The target is a DUF3168 domain-containing protein from Streptosporangiales.

Target sequence: MTPLIIELEPLQGAGPIPLGAPFEEAGRALAAWGTPQPYAPYPGAEPLDWRLADSAVGAHVHCGSKGTVQTIELYRHPETTPQAQVLLLGLDVFATPAEQVIAHLRAHHDVVDEHDGHDLAVPSLSIGMSRPMVPDPDEDDEETIARYTTFTTVLLAGPGYYDPPPRR

Starting nanobody (VHH), numbered sequentially along the chain: EVKLVESGGGLVQPGGSLRLSCAASGFSIWFYKMGWYRQTPGKQRDLVADIARDGDAYYGDSVKGRFTISRDNTKNTVYLQMNSLKPEDTAVYYCARLTIPEEELGPYWGQGTQVTVSS

The predicted pose of the binder on its target:
């Protein structure tokens, strides 16, 4: 079986899902990866987003009140096998050590990294990546190190999403 | 060290207003969805509001139209403006850093601030 491969195209989309796509089109496109569920922020609210939880890749597609895809957030399930490949500039961001991903991105782009590999953003690509912790080889067990040596989440957005706020 | 420190709670009459603040340190809120939850004794914490990285906000039905969540990423602070307060709003209010997926590590919580609305 060929594994699921998702190409991130910065500022454009992720796999079959374009940024700016209408809500219903995004849901149909997500069906290529699994069974998307409409997501409402609380019970009784209009579902404004899509979530995909039980597949080779997790996804949260935010459309919100605008009704078109604003962000595409992908996450890996550390306990689910097989994992999808999620490629950014040719690199599988969920299978490559976070430090190597950072170095790869810094070769051609400014990278904002305020917590030494915990969270990062690439404003020119409107890409963010995160992990819940940076493992400490001196204090964490082997399972924790293996789980969090890679980023666990990547977010793709339109222009300006990760720009710093303007000065007053 | 990650910290969330809530402030601005207190005693207020029905119909009154309060503004809660949540000062974050040890991380940048710029990267995260943030939220406010509340809890009365013997009950689970309930969502009051959350706010996405880009400022898009969601509200629980009981507070929609009365409460406004906001964020100031340059001050690393999240706010909850509470208007038209009712006795039912009495609770401990918690700031939260939210992750996706929530199941992996769950929300990181502050210590809470008491809001009391008494007639």
């Amino acid at each position: 079986m060929t594994p699921l491969i998702i190409e991130l195209e910065p500022l454009q989309g992720a796999g079959p899902i374009p940024l700016g796509a209408p809500f219903e089109e995004a849901g149909r496109a997500l069906a290529a990866w699994g069974t998307p569920q409409p997501y409402a922020p609380y019970p009784g609210a209009e579902p404004l987003d899509w979530r995909l939880a039980d597949s080779a890749v997790g996804a949260h597609v935010h459309c919100g009140s605008k009704g078109t895809v604003q962000t595409i957030e992908l996450y890996r399930h550390p306990e689910t096998t097989p994992q999808a490949q999620v490629l950014l500039l040719g690199l599988d961001v969920f299978a490559t050590p976070a430090e190597q991903v950072i170095a790869h991105l810094r070769a051609h782009h400014d990278v904002v990294d305020e917590h030494d590999g915990h969270d990062l953003a690439v404003p020119s690509l409107s890409i963010g990546m995160s992990r819940p912790m940076v493992p400490d080889p001196d204090e964490d067990d082997e399972e924790t190190i293996a789980r969090y040596t890679t980023f666990t989440t990547v977010l793709l957005a339109g222009p300006g999403y990760y720009d710093p706020p303007p000065r007053r | 060290e990650v910290k969330l420190v809530e402030s601005g709670g207190g005693l207020v009459q029905p119909g009154g207003s309060l503004r809660l603040s949540c000062a974050a340190s040890g991380f940048s809120i710029w990267f995260y969805k943030m939220g406010w939850y509340r809890q009365t004794p013997g009950k689970q914490r309930d969502l009051v509001a959350d706010i996405a990285r880009d400022g898009d906000a969601y509200y629980g039905d009981s507070v929609k139209g009365r409460f406004t969540i906001s964020r100031d990423n340059t001050k690393n602070t999240v706010y909850l403006q509470m208007n038209s307060l009712k006795p039912e709003d009495t609770a401990v209010y918690y700031c939260a850093r939210l992750t996706i997926p929530e199941e992996e590590l769950g929300p990181y919580w502050g210590q809470g601030t008491q809001v009391t609305v008494s007639s």

All structures and outcomes described here are model predictions, untested by experiment.

## Mutant 1: F27S

The CDR1 change F27S is predicted to be tolerated, with no clear gain or loss. Binder F27 hydrogen-bonds to target H115 through its backbone, whereas S27 only grazes that residue. Neither the ring nor this bond appears to contribute much, and the starting design remains the baseline.

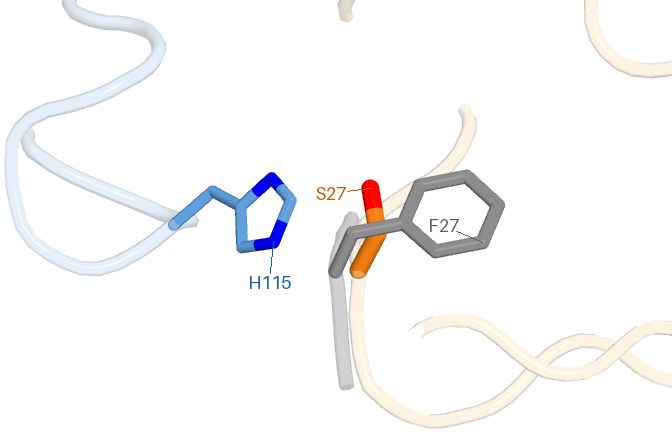
F27S beside target H115, with the old side chain in gray, the new one in orange and the target in blue. Throughout, dashed lines are the polar contacts of just the one model drawn; the description keeps to bonds found in a majority of the models.

## Mutant 2: L105F

L105F, in CDR3, is predicted to boost binding. The leucine rests against target P132, and the phenylalanine reaches target P78 as well, plausibly because a broad aromatic face suits proline rings. Binder I100 also gains contact with target R51, and binder E102 hydrogen-bonds to target Y39. This mutant becomes the baseline.

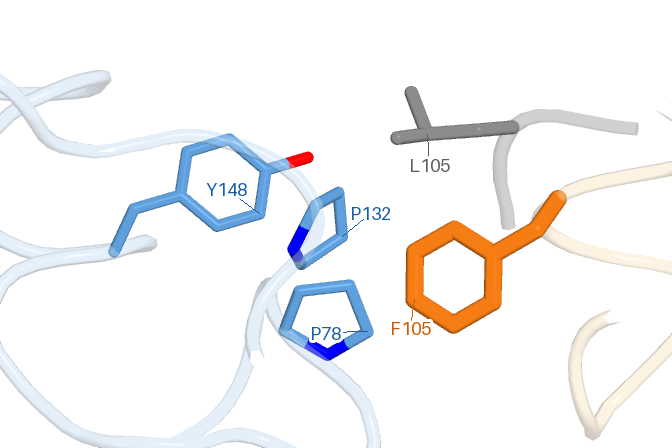
L105F with target P78, P132 and Y148.

## Mutant 3: F31V and D54R

With F31V in CDR1 and D54R in CDR2, the nanobody is far less likely to bind, by the model. In the baseline, binder F31 lies against target D119, L120 and A121, and binder D54 against target Y161. The mutant cannot be placed reliably on the target. Lost aromatic packing or the bulkier, oppositely charged arginine could be responsible, but the two effects cannot be separated. Neither change is kept.

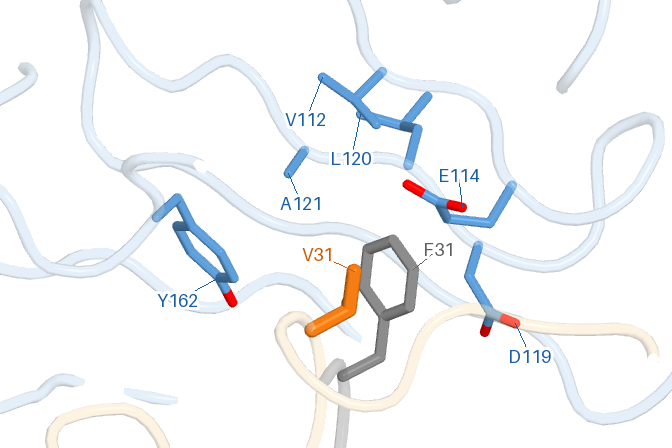
F31V with target V112, E114, D119, L120, A121 and Y162.

## Mutant 4: W30Y

The CDR1 change W30Y is predicted to diminish binding. Binder W30 covers target V112, A121, Y162 and P165. Of these, the tyrosine retains only Y162, adding a hydrogen bond to its backbone. Binder F105 gains target T152, while binder E102 loses its bond to target Y39. In this setting, the new bond apparently fails to offset the lost packing, and the baseline stands.

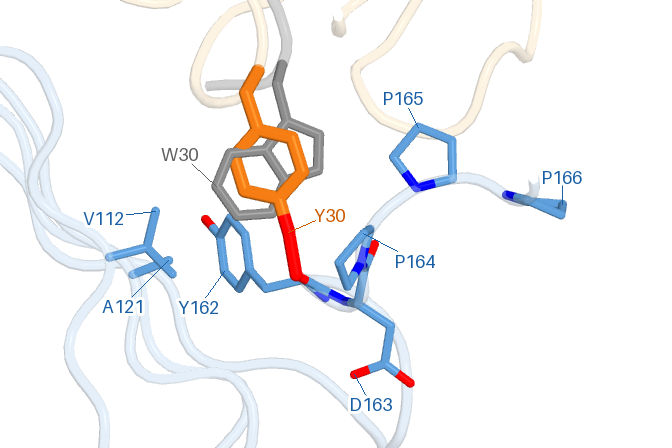
W30Y among target V112, A121 and Y162 through P166.

## Mutant 5: D54N

D54N, in CDR2, is predicted to be severely damaging. Binder D54 touches target Y161, but the mutant has no dependable modelled placement, so contacts cannot explain the result. Asparagine is close to aspartate in size and is neutral, which suggests that the carboxylate matters. The change is dropped.

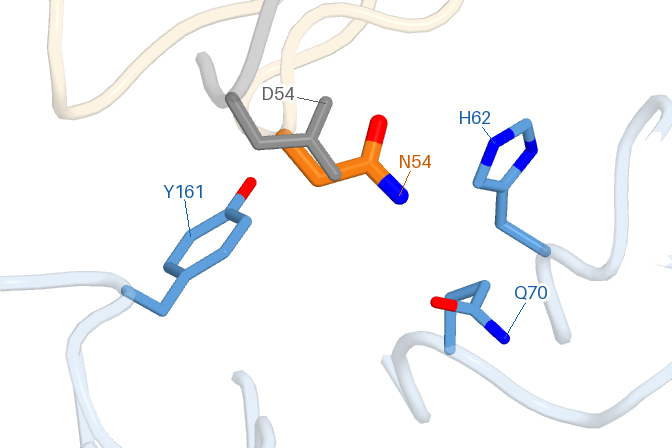
D54N near target H62, Q70 and Y161.

## Mutant 6: R53P and Y58N

Together, the CDR2 changes R53P and Y58N are predicted to boost binding greatly. Binder P53 gives up the arginine's hydrogen bond to target Y161 but still sits against target Y161 and Y162. Binder N58 exchanges the tyrosine's contact with target P41 for packing and a backbone hydrogen bond with target Y42. Binder F31 spreads onto target G128, M129 and S130, while binder I100 leaves target R51.

Proline may stiffen the loop against the two tyrosines, and the smaller asparagine may allow a closer approach, although neither change can be credited alone. Both join L105F in the baseline.

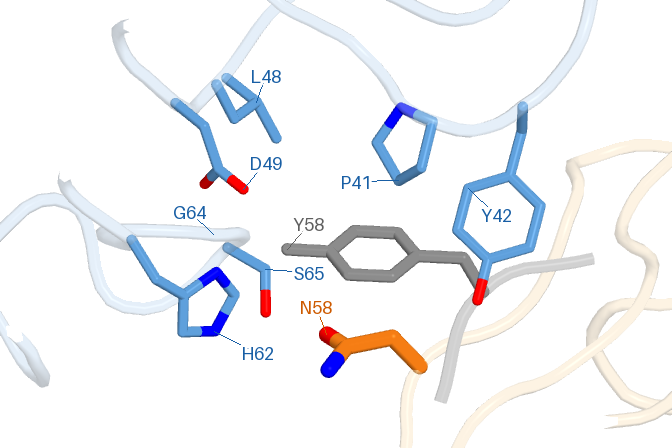
Y58N with target residues including P41, Y42 and H62.

## Mutant 7: D54N

On the updated baseline, D54N makes the nanobody less likely to bind, by the model. Binder N54 keeps the contact with target Y161, adds target G160 and hydrogen-bonds to the backbone of both. However, the nanobody shifts. Its Y37 and E102 gain contacts, but its W30, D46 and L47 lose target Y162, P43 and P41, respectively. Extra local bonds seem not to compensate for the lost charge and altered fit, so D54 stays.

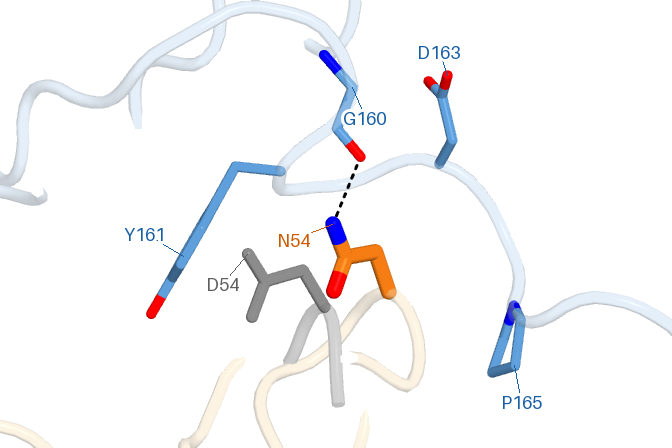
D54N alongside target G160, Y161, D163 and P165.

## Mutant 8: E104M

E104M, in CDR3, is predicted to leave binding about the same. Binder E104 lies near the like charge of target E79, and methionine removes that pairing while settling against target H77 and P78. Binder W30 gains target D163 and P164, but binder F31 loses target S130 and binder P53 loses target Y162. These effects may cancel, and the baseline is unchanged.

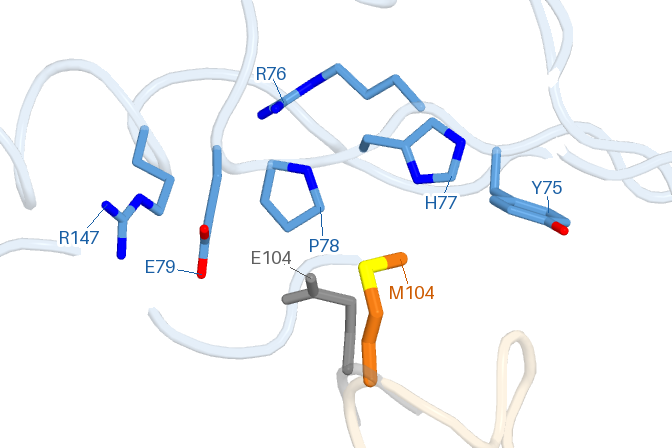
E104M with target Y75 through E79 and R147.

## Mutant 9: P53V and E102D

Combining P53V in CDR2 with E102D in CDR3 is predicted to diminish binding sharply. Valine meets target Y161 and Y162, as proline does. Aspartate, one carbon shorter than glutamate, loses the salt bridge to target R51 and finds no stable partner. Binder F31 also moves from target G128, M129 and S130 to target E114. The broken salt bridge is a plausible cause, but a more flexible CDR2 could contribute. Neither change is retained.

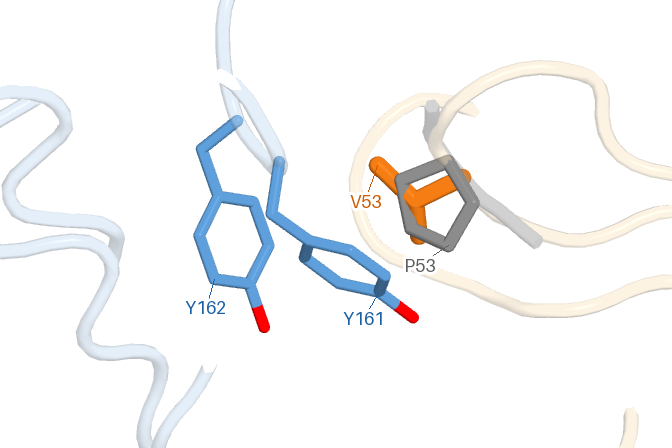
P53V beside target Y161 and Y162.

## Mutant 10: I100V and P101S

The CDR3 pair I100V and P101S is predicted to be highly damaging. Binder I100 spans target E73 and Y75, whereas valine reaches only E73. Serine keeps the proline's contact with target Y75 and adds hydrogen bonds to target E73 and T153. Binder F31, D46 and L47 lose target A121, P43 and P41, respectively. Nonpolar bulk, loop rigidity or both may be worth more here than the added bonds. The baseline holds.

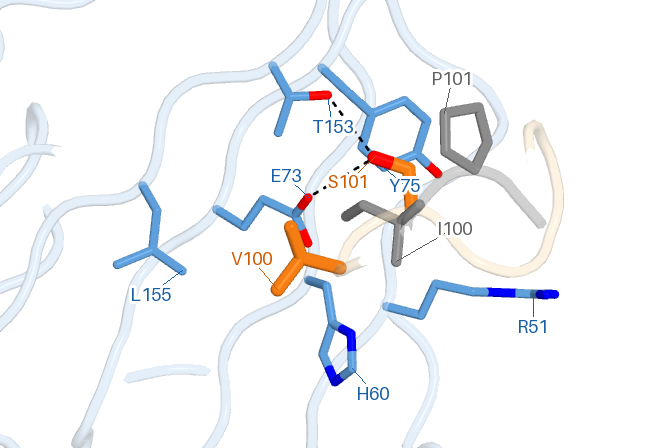
I100V and P101S with target R51, H60, E73, Y75, T153 and L155.

## Mutant 11: Y32G

By the model, the CDR1 mutant Y32G is much less likely to bind. Binder Y32 both leans on and hydrogen-bonds to target D119, while glycine makes no lasting contact. The nanobody repositions, its F31 losing target M129 and S130 and its D46 losing target P43. The tyrosine probably anchors the loop, and it is retained.

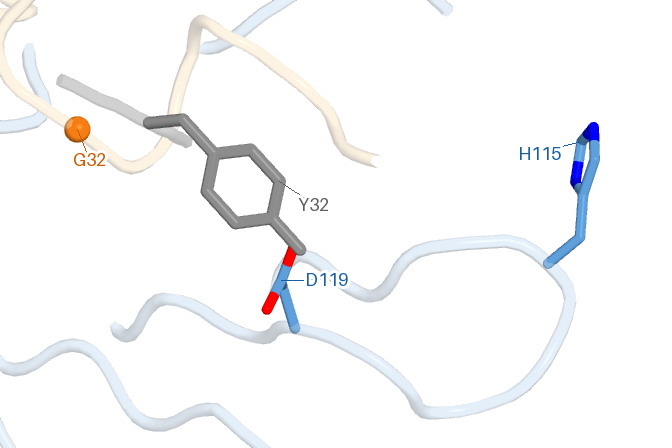
Y32G near target H115 and D119.

## Mutant 12: Y59W

Y59W, in CDR2, is predicted to be roughly neutral. Either ring only brushes target Y42, and binder W30 picks up target P164. Position 59 seems too peripheral for a larger ring to help, and the change is not adopted.

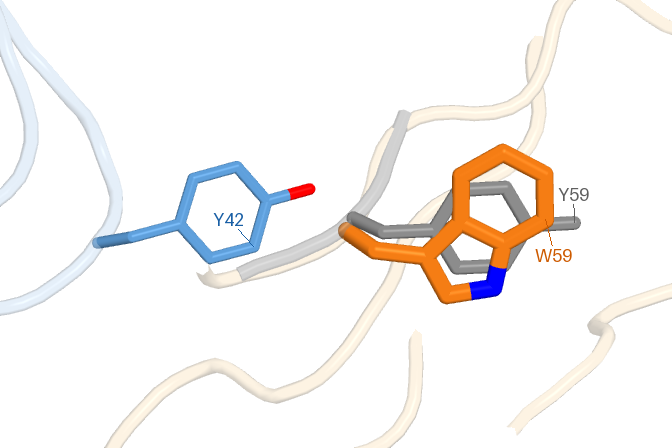
Y59W next to target Y42.

## Mutant 13: W30Y

On the baseline carrying R53P, Y58N and L105F, W30Y is predicted to be advantageous. The tyrosine now preserves the tryptophan's contacts with target V112, A121, Y162, P165 and P166 while hydrogen-bonding to the Y162 backbone. Binder F31 trades target G128, M129 and S130 for target V112 and E114, and binder E104 gains target P132.

In mutant 4, the same bond comes at the expense of packing. The altered CDR2, which also touches target Y162, may let the tyrosine have both. This mutant becomes the baseline.

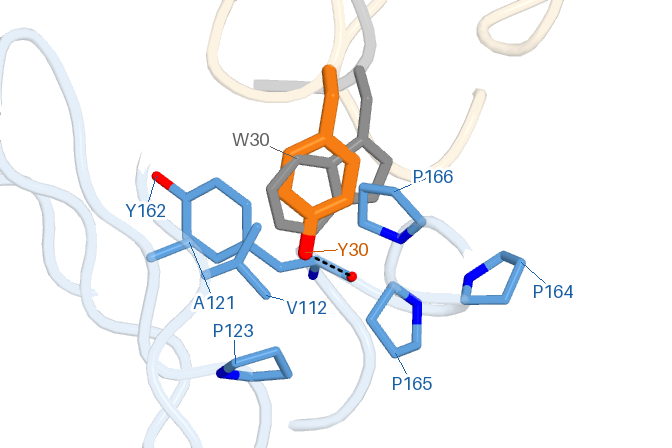
W30Y with target residues including V112, A121, Y162, P165 and P166.

## Mutant 14: F31Y

The CDR1 change F31Y is predicted to be tolerated, without a clear benefit. Like phenylalanine, tyrosine covers target V112, E114, D119, L120 and A121, though it misses target D113. Binder F105 gains contacts, while binder I100 and E104 lose hydrogen bonds to target T153 and Y148, respectively. The shared ring appears to do the work, and the baseline keeps F31.

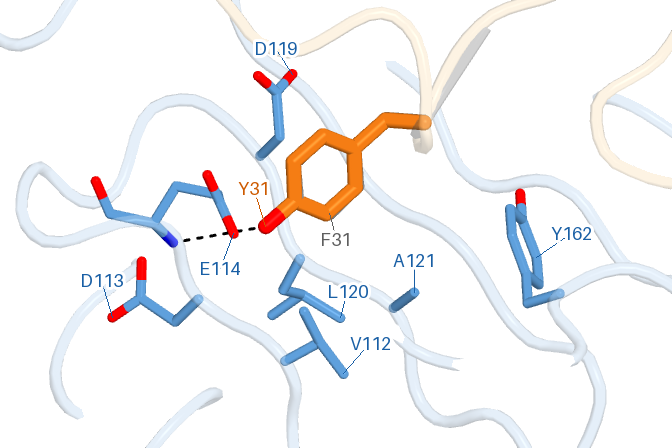
F31Y amid target V112 through E114, D119 through A121, and Y162.

## Mutant 15: Y30L and I100F

Y30L in CDR1, together with I100F in CDR3, is predicted to diminish binding. Leucine only skims target V112 and Y162, giving up the tyrosine's broad packing and hydrogen bond. Phenylalanine keeps target H60, E73 and Y75 and adds target R51, G58 and A59, but loses the backbone hydrogen bond to target T153. Binder E104 exchanges its contacts with target P78, P132 and Y148 for a bond to target H77. The losses at position 30 may dominate, although neither change is tested alone. Both are discarded.

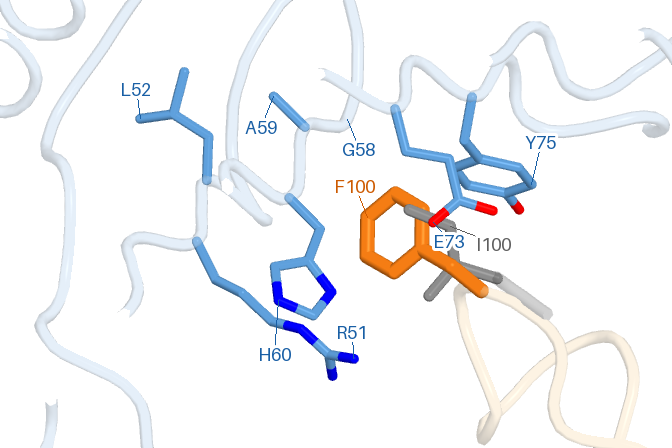
I100F with target residues including R51, H60, E73 and Y75.

## Final design and target preferences

The best design overall carries W30Y, R53P, Y58N and L105F and is far more likely to bind than the starting nanobody, by the model, with a confidently predicted interface.

Final sequence: EVKLVESGGGLVQPGGSLRLSCAASGFSIYFYKMGWYRQTPGKQRDLVADIAPDGDANYGDSVKGRFTISRDNTKNTVYLQMNSLKPEDTAVYYCARLTIPEEEFGPYWGQGTQVTVSS

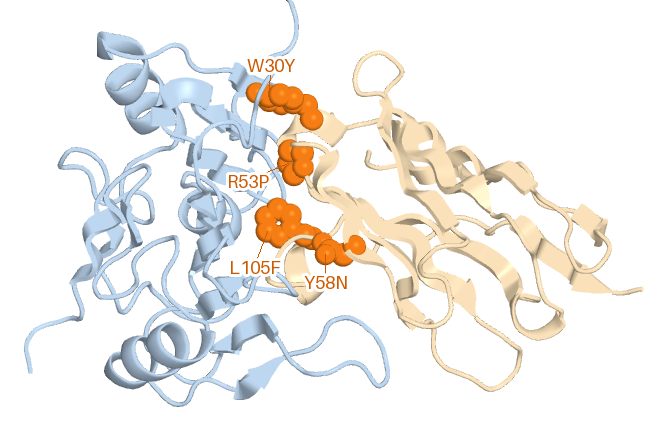
The final complex, with the target in pale blue, the binder in pale orange and side chains that differ from the start as orange spheres.

The predictions favor an aromatic CDR1. Binder position 30 suits a ring against target V112, A121 and Y162, with tyrosine preferred to tryptophan only alongside the CDR2 changes. Position 31 accepts phenylalanine or tyrosine, and binder Y32 supplies packing and hydrogen bonds to target D119 and S130.

In CDR2, they favor the pairing of P53, against target Y161 and Y162, with N58, against target Y42, and they favor keeping aspartate at 54. In CDR3, they favor I100 and P101 over target Y75, a glutamate at 102 long enough to reach target R51, and phenylalanine at 105 against target P132. Binder positions 27, 59 and 104 tolerate the changes tried.

The predictions argue against removing the binder's Y32 side chain or neutralizing its D54. Less certainly, because the evidence comes from paired changes, they disfavor smaller aliphatic residues at 30, 31 and 100, replacing either proline at 53 or 101, and shortening E102. An added hydrogen bond appears useful only when the surrounding packing survives.